Side-chain edits in a nanobody designed against the phosphatase SSU72

The starting design is a 125-residue nanobody modelled against an arthropod SSU72, the RNA polymerase II subunit A C-terminal domain phosphatase, which it meets through CDR2 and CDR3.

Target sequence: MMCDLKVAVVCSSNQNRSMEAHAFLGKKGFKVRSFGSGNQVKLPGPAPDKPNVYDFSISYEQMYQDLLSKDKALYTQNGLLHMLDRNRRIKSHPERFQSCYESFDVIFTVEERVYDQVVEELATRFQ

Starting nanobody: QVQLQESGGGLVQAGGSLRLSCAASGGTISDKDVGWFRQAPGKEREFVAASLWEFDFAYYADSVRGRFTISRDNAKNTVYLEMNSLKPEDTAVYYCAALKGDFFSGDTDESYGFWGQGTQVTVSS

Modelled complex:
């Protein structure tokens, strides 16, 4: 019964919150997929105005190696390398919700802005 | 709606320490990015530190890096600013603020929408 539902979990970049939920729900036996709704993947950098920006086609492995080469100490201490290592064990790269046309029974969004982006996308599909 | 209350300010000698608290009510703060700002008399409000909830990451202004530490206690719905090696130029009213939108989106020019009343920090020589 619980495992019959196709579940999507959506955050902005498909990095931390949606991947944590993906791992958790997957362990519980749910048919889960995870996505980002943003235009690009944005990860914290050395300053608030200097994020690390990637296209959704870039793999978690490539992001891992990029951050490792940029500043191993920083990205070890702030947990991003650990997060990316967890992510690459689940799937190869982040996925954009707007690029996936599967139907889901339940879509969880992590915040109001993500909800708005998902609703906008679904509205364009059914018009 | 989230309401923020700063506390822990006061008068301290140069070289001393204070810990500011930003307690939230009317909503959860543990799922929000939180910033500390300060404003000295006759000066513009300036950024001090920020804590990002999604990535568990912190940013600091250059003037406070190595001396100030931002932290969270989710059980108490509170964010802290631990201030060490205080200098007279740290004298200001300190405000905490919670982010209304996505920190990195670049399309939220009013990023901090929930502000506290402020707490005075005075560092004497």
């Amino acid at each position: 019964m619980m495992c019959d539902l196709k579940v999507a979990v959506v955050c902005s970049s498909n990095q931390n919150r949606s991947m944590e939920a993906h791992a958790f729900l997957g362990k519980k036996g749910f048919k889960v997929r995870s996505f980002g709704s943003g235009n690009q993947v944005k990860l914290p950098g050395p300053a608030p105005d200097k994020p690390n920006v990637y296209d959704f086609s870039i793999s978690y492995e490539q992001m891992y190696q990029d951050l490792l080469s940029k500043d191993k100490a920083l990205y070890t201490q702030n947990g991003l390398l650990h997060m990316l290592d967890r992510n690459r064990r689940i799937k190869s790269h982040p996925e954009r919700f707007q690029s996936c046309y599967e139907s889901f029974d339940v879509i969880f969004t992590v915040e109001e802005r993500v909800y708005d982006q998902v609703v906008e996308e679904l509205a364009t599909r059914f018009q | 709606q989230v309401q923020l209350q700063e506390s822990g300010g006061g008068l301290v000698q140069a070289g001393g320490s204070l810990r500011l608290s930003c307690a939230a009510s009317g909503g959860t703060i543990s799922d929000k990015d939180v910033g500390w700002f300060r404003q000295a008399p006759g000066k513009e409000r300036e950024f001090v530190a920020a804590s990002l909830w999604e990535f568990d990451f912190a940013y600091y202004a250059d003037s406070v890096r190595g001396r100030f530490t931002i932290s969270r206690d989710n059980a108490k719905n509170t964010v802290y600013l631990e201030m060490n090696s205080l200098k007279p130029e740290d004298t200001a009213v300190y405000y905490c603020a919670a982010l209304k939108g996505d920190f990195f989106s670049g399309d939220t020019d009013e990023s901090y929408g929930f502000w506290g009343q402020g707490t005075q920090v005075t560092v004497s020589s």

Numbering runs sequentially along each chain and follows no antibody scheme. The binder's Leu52, Phe55, Phe57, Tyr59, Phe103 and Phe104 gather around the target's proline-rich stretch from Lys42 to Pro51, with Phe55 and Phe57 also reaching nearby helices. The binder's Trp53 and Glu54 lie against the target's Arg17, while its Asp102 forms a salt bridge with the target's Arg113 and sits near the like-charged Glu111.

Every structure, gain, loss and tie described here is computed rather than measured. Each candidate is made from, and compared with, the best design so far, called the incumbent.

(1) Y59K replaces a CDR2 tyrosine that hydrogen-bonds to the backbone of the target's Gly45 and lies along Gly45 to Pro48. Swapping in lysine is predicted to leave a far weaker binder. The candidate has no reliable pose. A flexible, charged chain probably cannot replace a ring that both covers this loop and positions a hydroxyl against it.

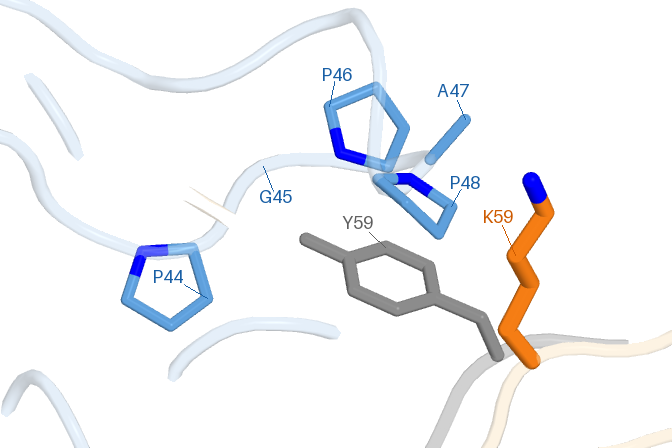
Y59K beside target residues Pro44 to Pro48, with the old side chain gray, the new one orange and the target's residues blue. The close-ups each come from a single predicted structure, whose polar contacts are dashed; the text follows the consensus of the predictions, so the two can differ.

(2) F104T removes a CDR3 ring resting on the target's Lys42, Pro44 and Pro51. Predicted binding is about unchanged, and the incumbent stays. Threonine only grazes Lys42 and Pro51, and the binder's Glu54 comes near the target's like-charged Glu111. The ring seems dispensable, though the contacts do not show why.

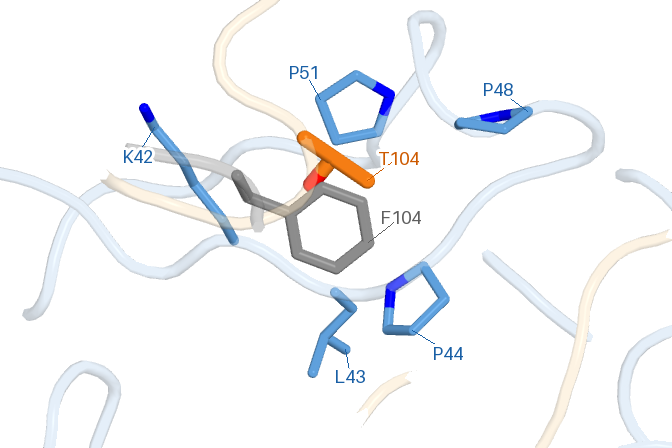
F104T with the target's Lys42, Pro44, Pro48 and Pro51.

(3) F55R alters a CDR2 phenylalanine nestled among the target's Asn16, Leu43, Pro44, Leu80 and Met83. With arginine present, the binder's hold is expected to loosen. No dependable pose emerges, plausibly because this largely nonpolar site accommodates a charge poorly.

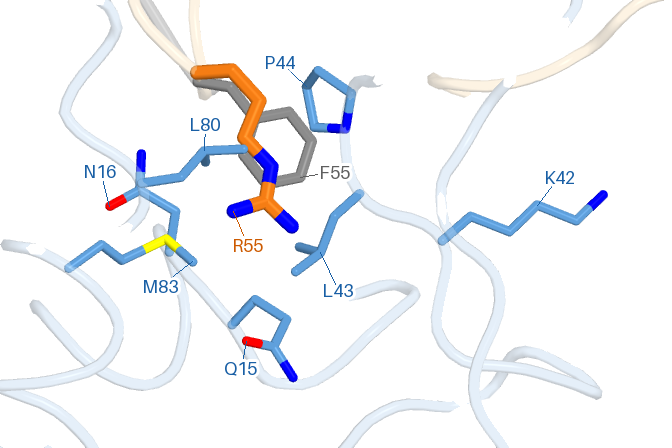
F55R, laid onto the earlier pose, with the target's Asn16, Leu43, Pro44, Leu80 and Met83.

(4) F55V puts a small, branched side chain in the same site against the target's Leu43, Pro44 and Leu80. The modelled interface is likely worse than the incumbent's. The candidate's placement is uncertain, but the result suggests that hydrophobicity alone is insufficient without the ring's size and shape.

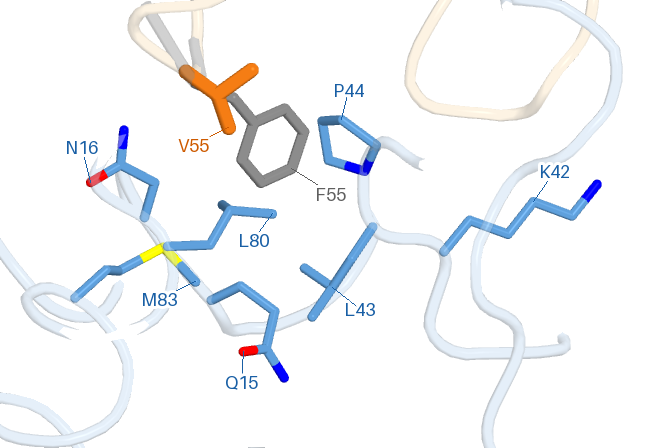
F55V, laid onto the earlier pose, with the target's Asn16, Leu43, Pro44, Leu80 and Met83.

(5) F57R exchanges the CDR2 ring that leans on the target's Pro44 and Asn78. The swap is predicted to give a weaker binder. It yields no trustworthy pose; arginine presumably lacks the broad nonpolar face that suits a proline.

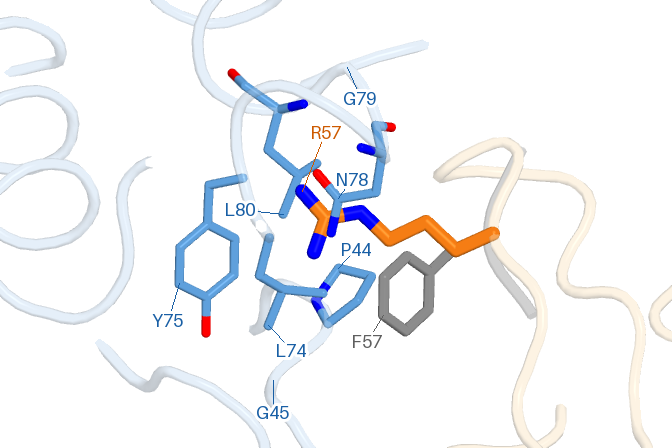
F57R, laid onto the earlier pose, with the target's Pro44, Tyr75, Asn78 and Leu80.

(6) F55S substitutes serine for the ring lodged between the target's Asn16, Pro44 and Leu80. The edit hurts computed binding. The binder cannot be placed with confidence, and a short polar side chain would probably leave the site unfilled.

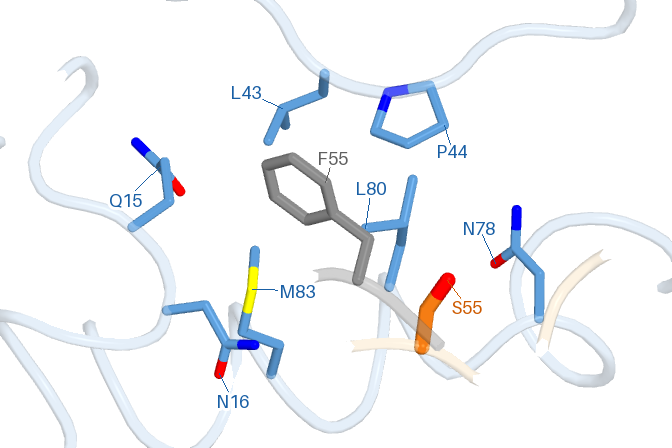
F55S with the target's Asn16, Leu43, Pro44, Leu80 and Met83.

(7) D56E lengthens a CDR2 aspartate that has no consistent contact with the target. The binder's predicted grip holds about steady, and the edit is not kept. Glutamate finds no partner either, although the binder's Glu54 approaches the target's Glu111. Keeping the same charge outside the interface would be expected to matter little.

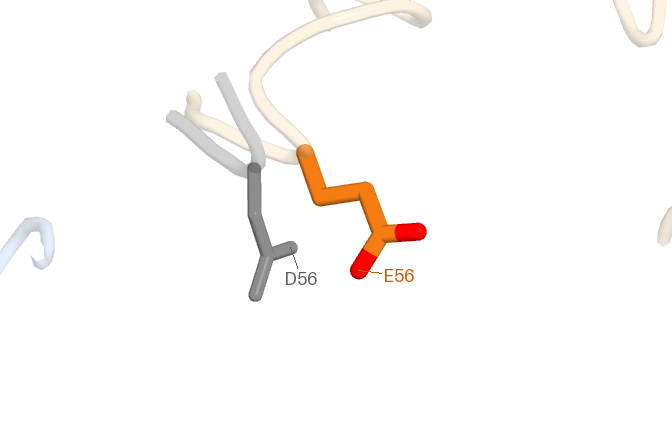
D56E, with no target residue close enough to be drawn.

(8) D107N neutralizes a CDR3 aspartate that only brushes the target's Arg113. The modelled interface is likely better, and this candidate becomes the incumbent. Asn107 just reaches the target's Pro48. Elsewhere, the binder's Ser105 hydrogen-bonds to the target's Lys42, and Glu54 gains a backbone hydrogen bond to Arg17 while nearing Glu111. The benefit seems indirect: shedding the charge may let CDR3 settle differently.

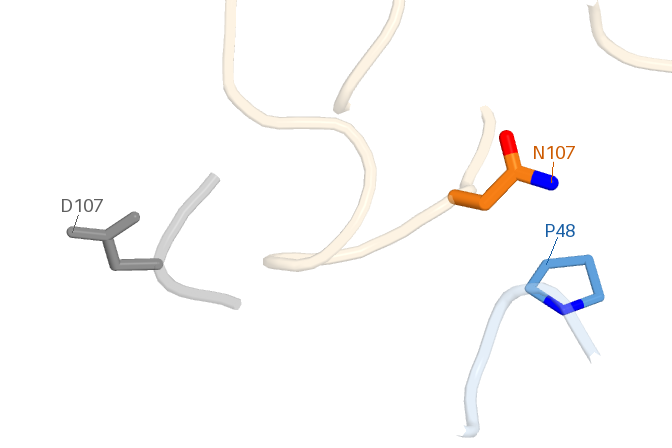
D107N near the target's Pro48, with the old binder laid onto the new pose.

(9) W53R changes a CDR2 tryptophan that now rests on the target's Arg17 and Val110 and makes a backbone hydrogen bond to Arg17. Swapping in arginine is predicted to give a stronger binder, and it is carried forward alongside D107N. Arg53 forms a salt bridge with the target's Glu111, despite lying near the positive Arg17 and Arg113. The binder's Glu54 leaves Glu111, meets Asn16 and trades its backbone bond to Arg17 for a salt bridge. The binder's Leu52 gains contact with Pro44, while Asp102 loses a salt bridge to Lys42. Better pairing of charges probably outweighs the repulsion and lost contacts.

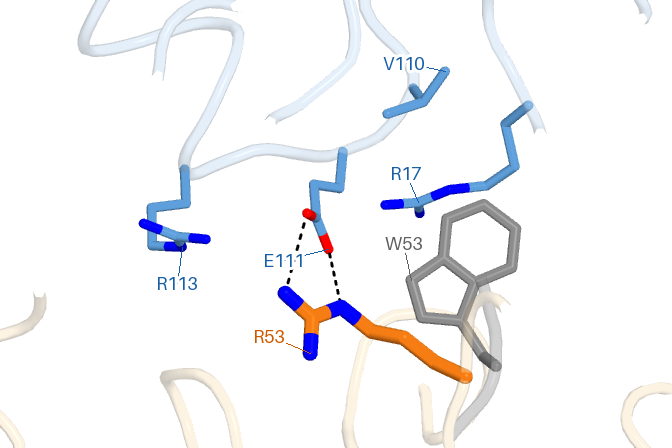
W53R with the target's Arg17, Val110, Glu111 and Arg113.

(10) G113A adds a methyl group to the binder's Gly113, a CDR3 residue with no lasting target contact. Computed binding hardly changes, so the incumbent stands. Alanine also stays clear of the target, and the loop apparently tolerates it.

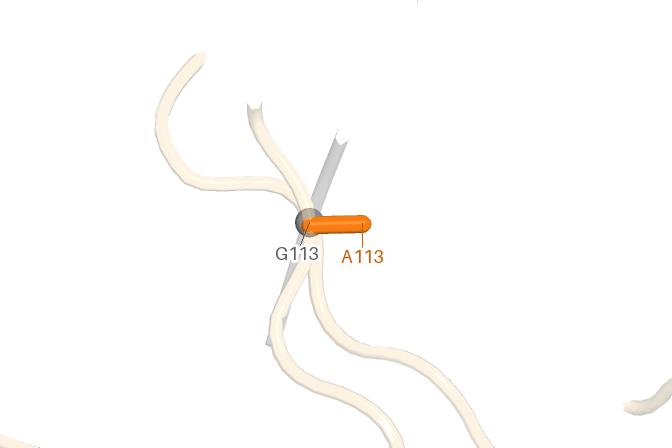
G113A, with no target residue near enough to be shown.

(11) F55W enlarges the ring that, in the incumbent, touches the target's Asn16, Leu43, Pro44 and Leu80. With tryptophan present, the hold is expected to stay much the same, and phenylalanine is retained. Trp55 preserves these contacts and adds Met83. The site appears to accept either large aromatic ring without rewarding extra bulk.

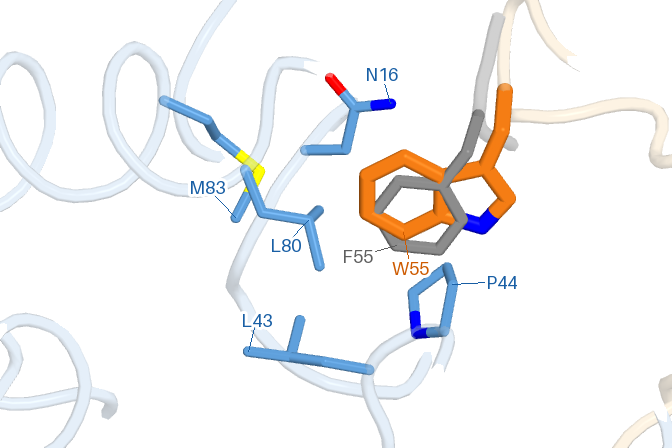
F55W with the target's Asn16, Leu43, Pro44, Leu80 and Met83.

(12) N107G removes a side chain that now skims the target's Asn39 and Lys42. The predicted interface is likely equal to the incumbent's, which keeps Asn107. Glycine makes no regular contact, suggesting that the earlier gain here came from losing aspartate more than from acquiring asparagine.

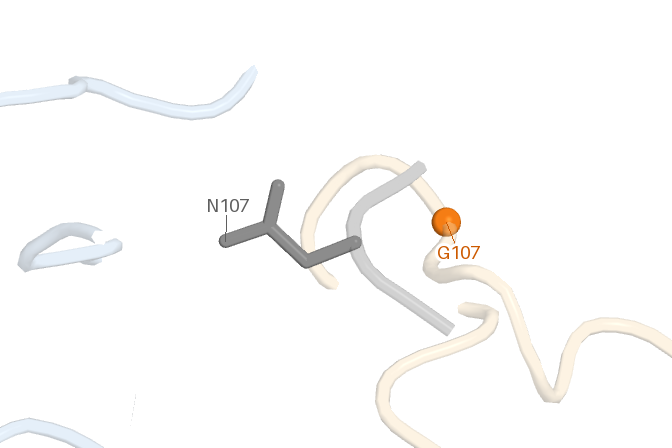
N107G, with the old binder laid onto the new pose and no target residue close enough to be drawn.

(13) F55M offers a flexible hydrophobic chain in place of the ring against the target's Asn16, Leu43, Pro44 and Leu80. The swap is predicted to leave a much weaker binder. No convincing pose is found. Methionine is similar in length to phenylalanine, so the missing quality may be a rigid, flat face.

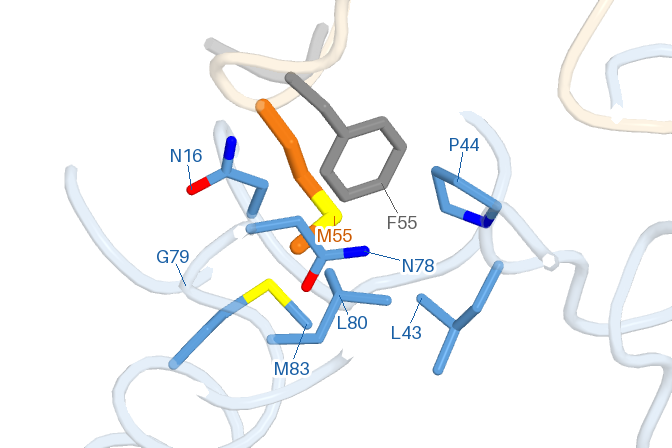
F55M, laid onto the earlier pose, with the target's Asn16, Leu43, Pro44, Leu80 and Met83.

(14) D31F replaces a CDR1 aspartate in marginal contact with the target's Glu111. The edit hurts predicted binding. Phe31 scarcely reaches the target's Val110, while the binder's Asp102 regains its salt bridge to Lys42 and Asn107 settles against Pro48. These contacts do not account for the decline.

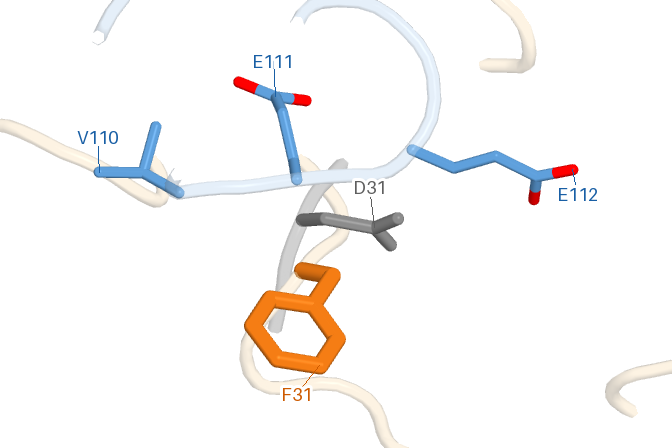
D31F with the target's Val110, Glu111 and Glu112.

(15) E54D shortens the CDR2 glutamate that lies against the target's Asn16 and Arg17, with a backbone hydrogen bond to the former and a salt bridge to the latter. With aspartate present, the modelled hold loosens. Both polar links survive, but the packing against Asn16 is lost, so glutamate's extra length seems to contribute along with its charge.

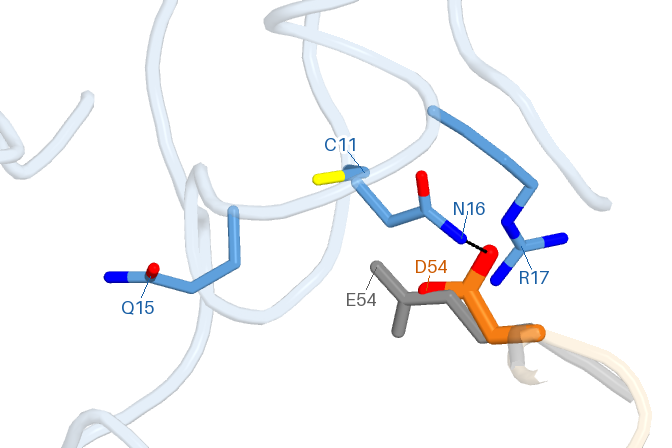
E54D with the target's Cys11, Gln15, Asn16 and Arg17.

(16) F104W enlarges the CDR3 ring that now spans the target's Lys42, Leu43, Pro44, Pro48 and Pro51. The computed interface is likely better, and the candidate becomes the incumbent. Trp104 keeps to Lys42, Leu43 and Pro44. The binder's Gly106 gains a backbone-to-backbone hydrogen bond with the target's Pro48, while its Leu52 leaves Pro44. Since threonine was tolerated here earlier, the gain may reflect a reseated loop more than side-chain packing.

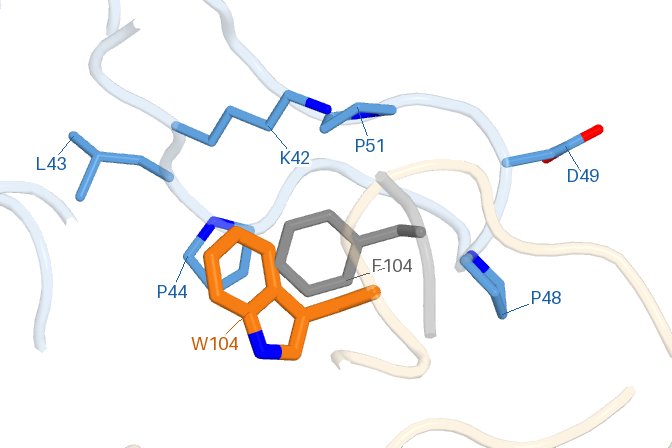
F104W with the target's Lys42, Leu43, Pro44, Pro48 and Pro51.

(17) L99T alters a CDR3 leucine that has no persistent target contact. Swapping in threonine is predicted to give a weaker binder. Thr99 also stays off the target, but the bond between the binder's Gly106 and the target's Pro48 disappears. The binder's Leu52 returns to Pro44, and Glu54 gains a hydrogen bond to the Asn16 backbone. Leucine may help support the shape of CDR3.

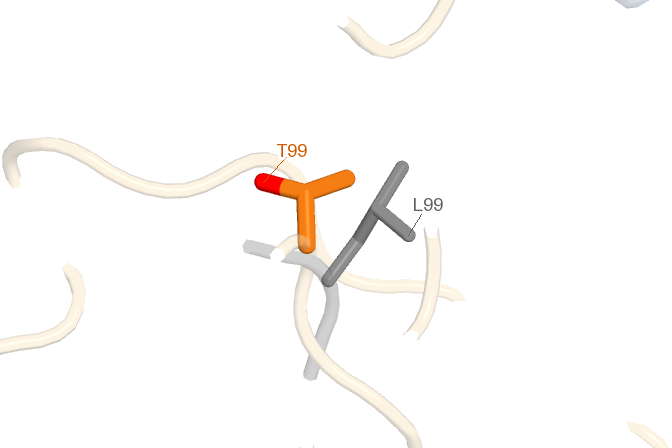
L99T, with no target residue within drawing range.

(18) F55L puts leucine where the ring now meets the target's Asn16, Pro44 and Leu80. The edit badly hurts predicted binding. The pose shifts, and Leu55 retains only Leu80. The binder's Glu54 swaps its backbone bond to Asn16 for a side-chain one, Trp104 leaves Lys42, and Gly106 loses its bond to Pro48. New contacts from the binder's Leu52 to Pro44 and Tyr59 to Pro46 apparently cannot compensate. An aromatic ring at this position seems to steady both loops on the target.

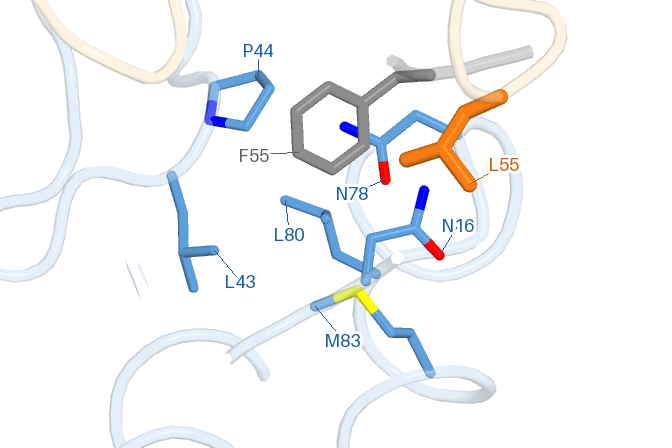
F55L with the target's Asn16, Leu43, Pro44, Leu80 and Met83.

The best design overall is candidate 16, which carries W53R, F104W and D107N. It is predicted to bind far better than the starting design, although its modelled interface is only moderately confident.

Final nanobody: QVQLQESGGGLVQAGGSLRLSCAASGGTISDKDVGWFRQAPGKEREFVAASLREFDFAYYADSVRGRFTISRDNAKNTVYLEMNSLKPEDTAVYYCAALKGDFWSGNTDESYGFWGQGTQVTVSS

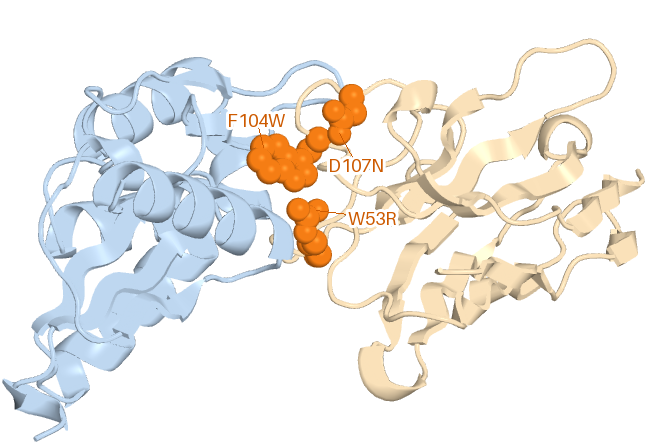
The whole final complex, with the target pale blue, the binder pale orange and the side chains changed by W53R, F104W and D107N as orange spheres.

The predictions favor a binder that sets aromatic rings around the target's proline-rich loop. Binder position 55 wants phenylalanine or tryptophan against the target's Asn16, Pro44 and Leu80. Phe57 on the target's Pro44 and Asn78 and Tyr59 along Gly45 to Pro48 are also worth keeping, though each was tested against only a positive residue. Beside this patch, the favored arrangement is complementary charge, with the binder's Arg53 facing the target's Glu111 and its Glu54 facing Arg17. In CDR3, the predictions prefer tryptophan at 104 and an uncharged residue at 107, with the backbones of Ser105 and Gly106 bonding to the target's Lys42 and Pro48.

They disfavor aliphatic, small polar or charged residues at binder position 55, positive charges replacing the rings at 57 and 59, and a shorter acid at 54. Phenylalanine at 31 and threonine at 99 are also best avoided, since even positions with little or no direct contact can weaken predicted binding.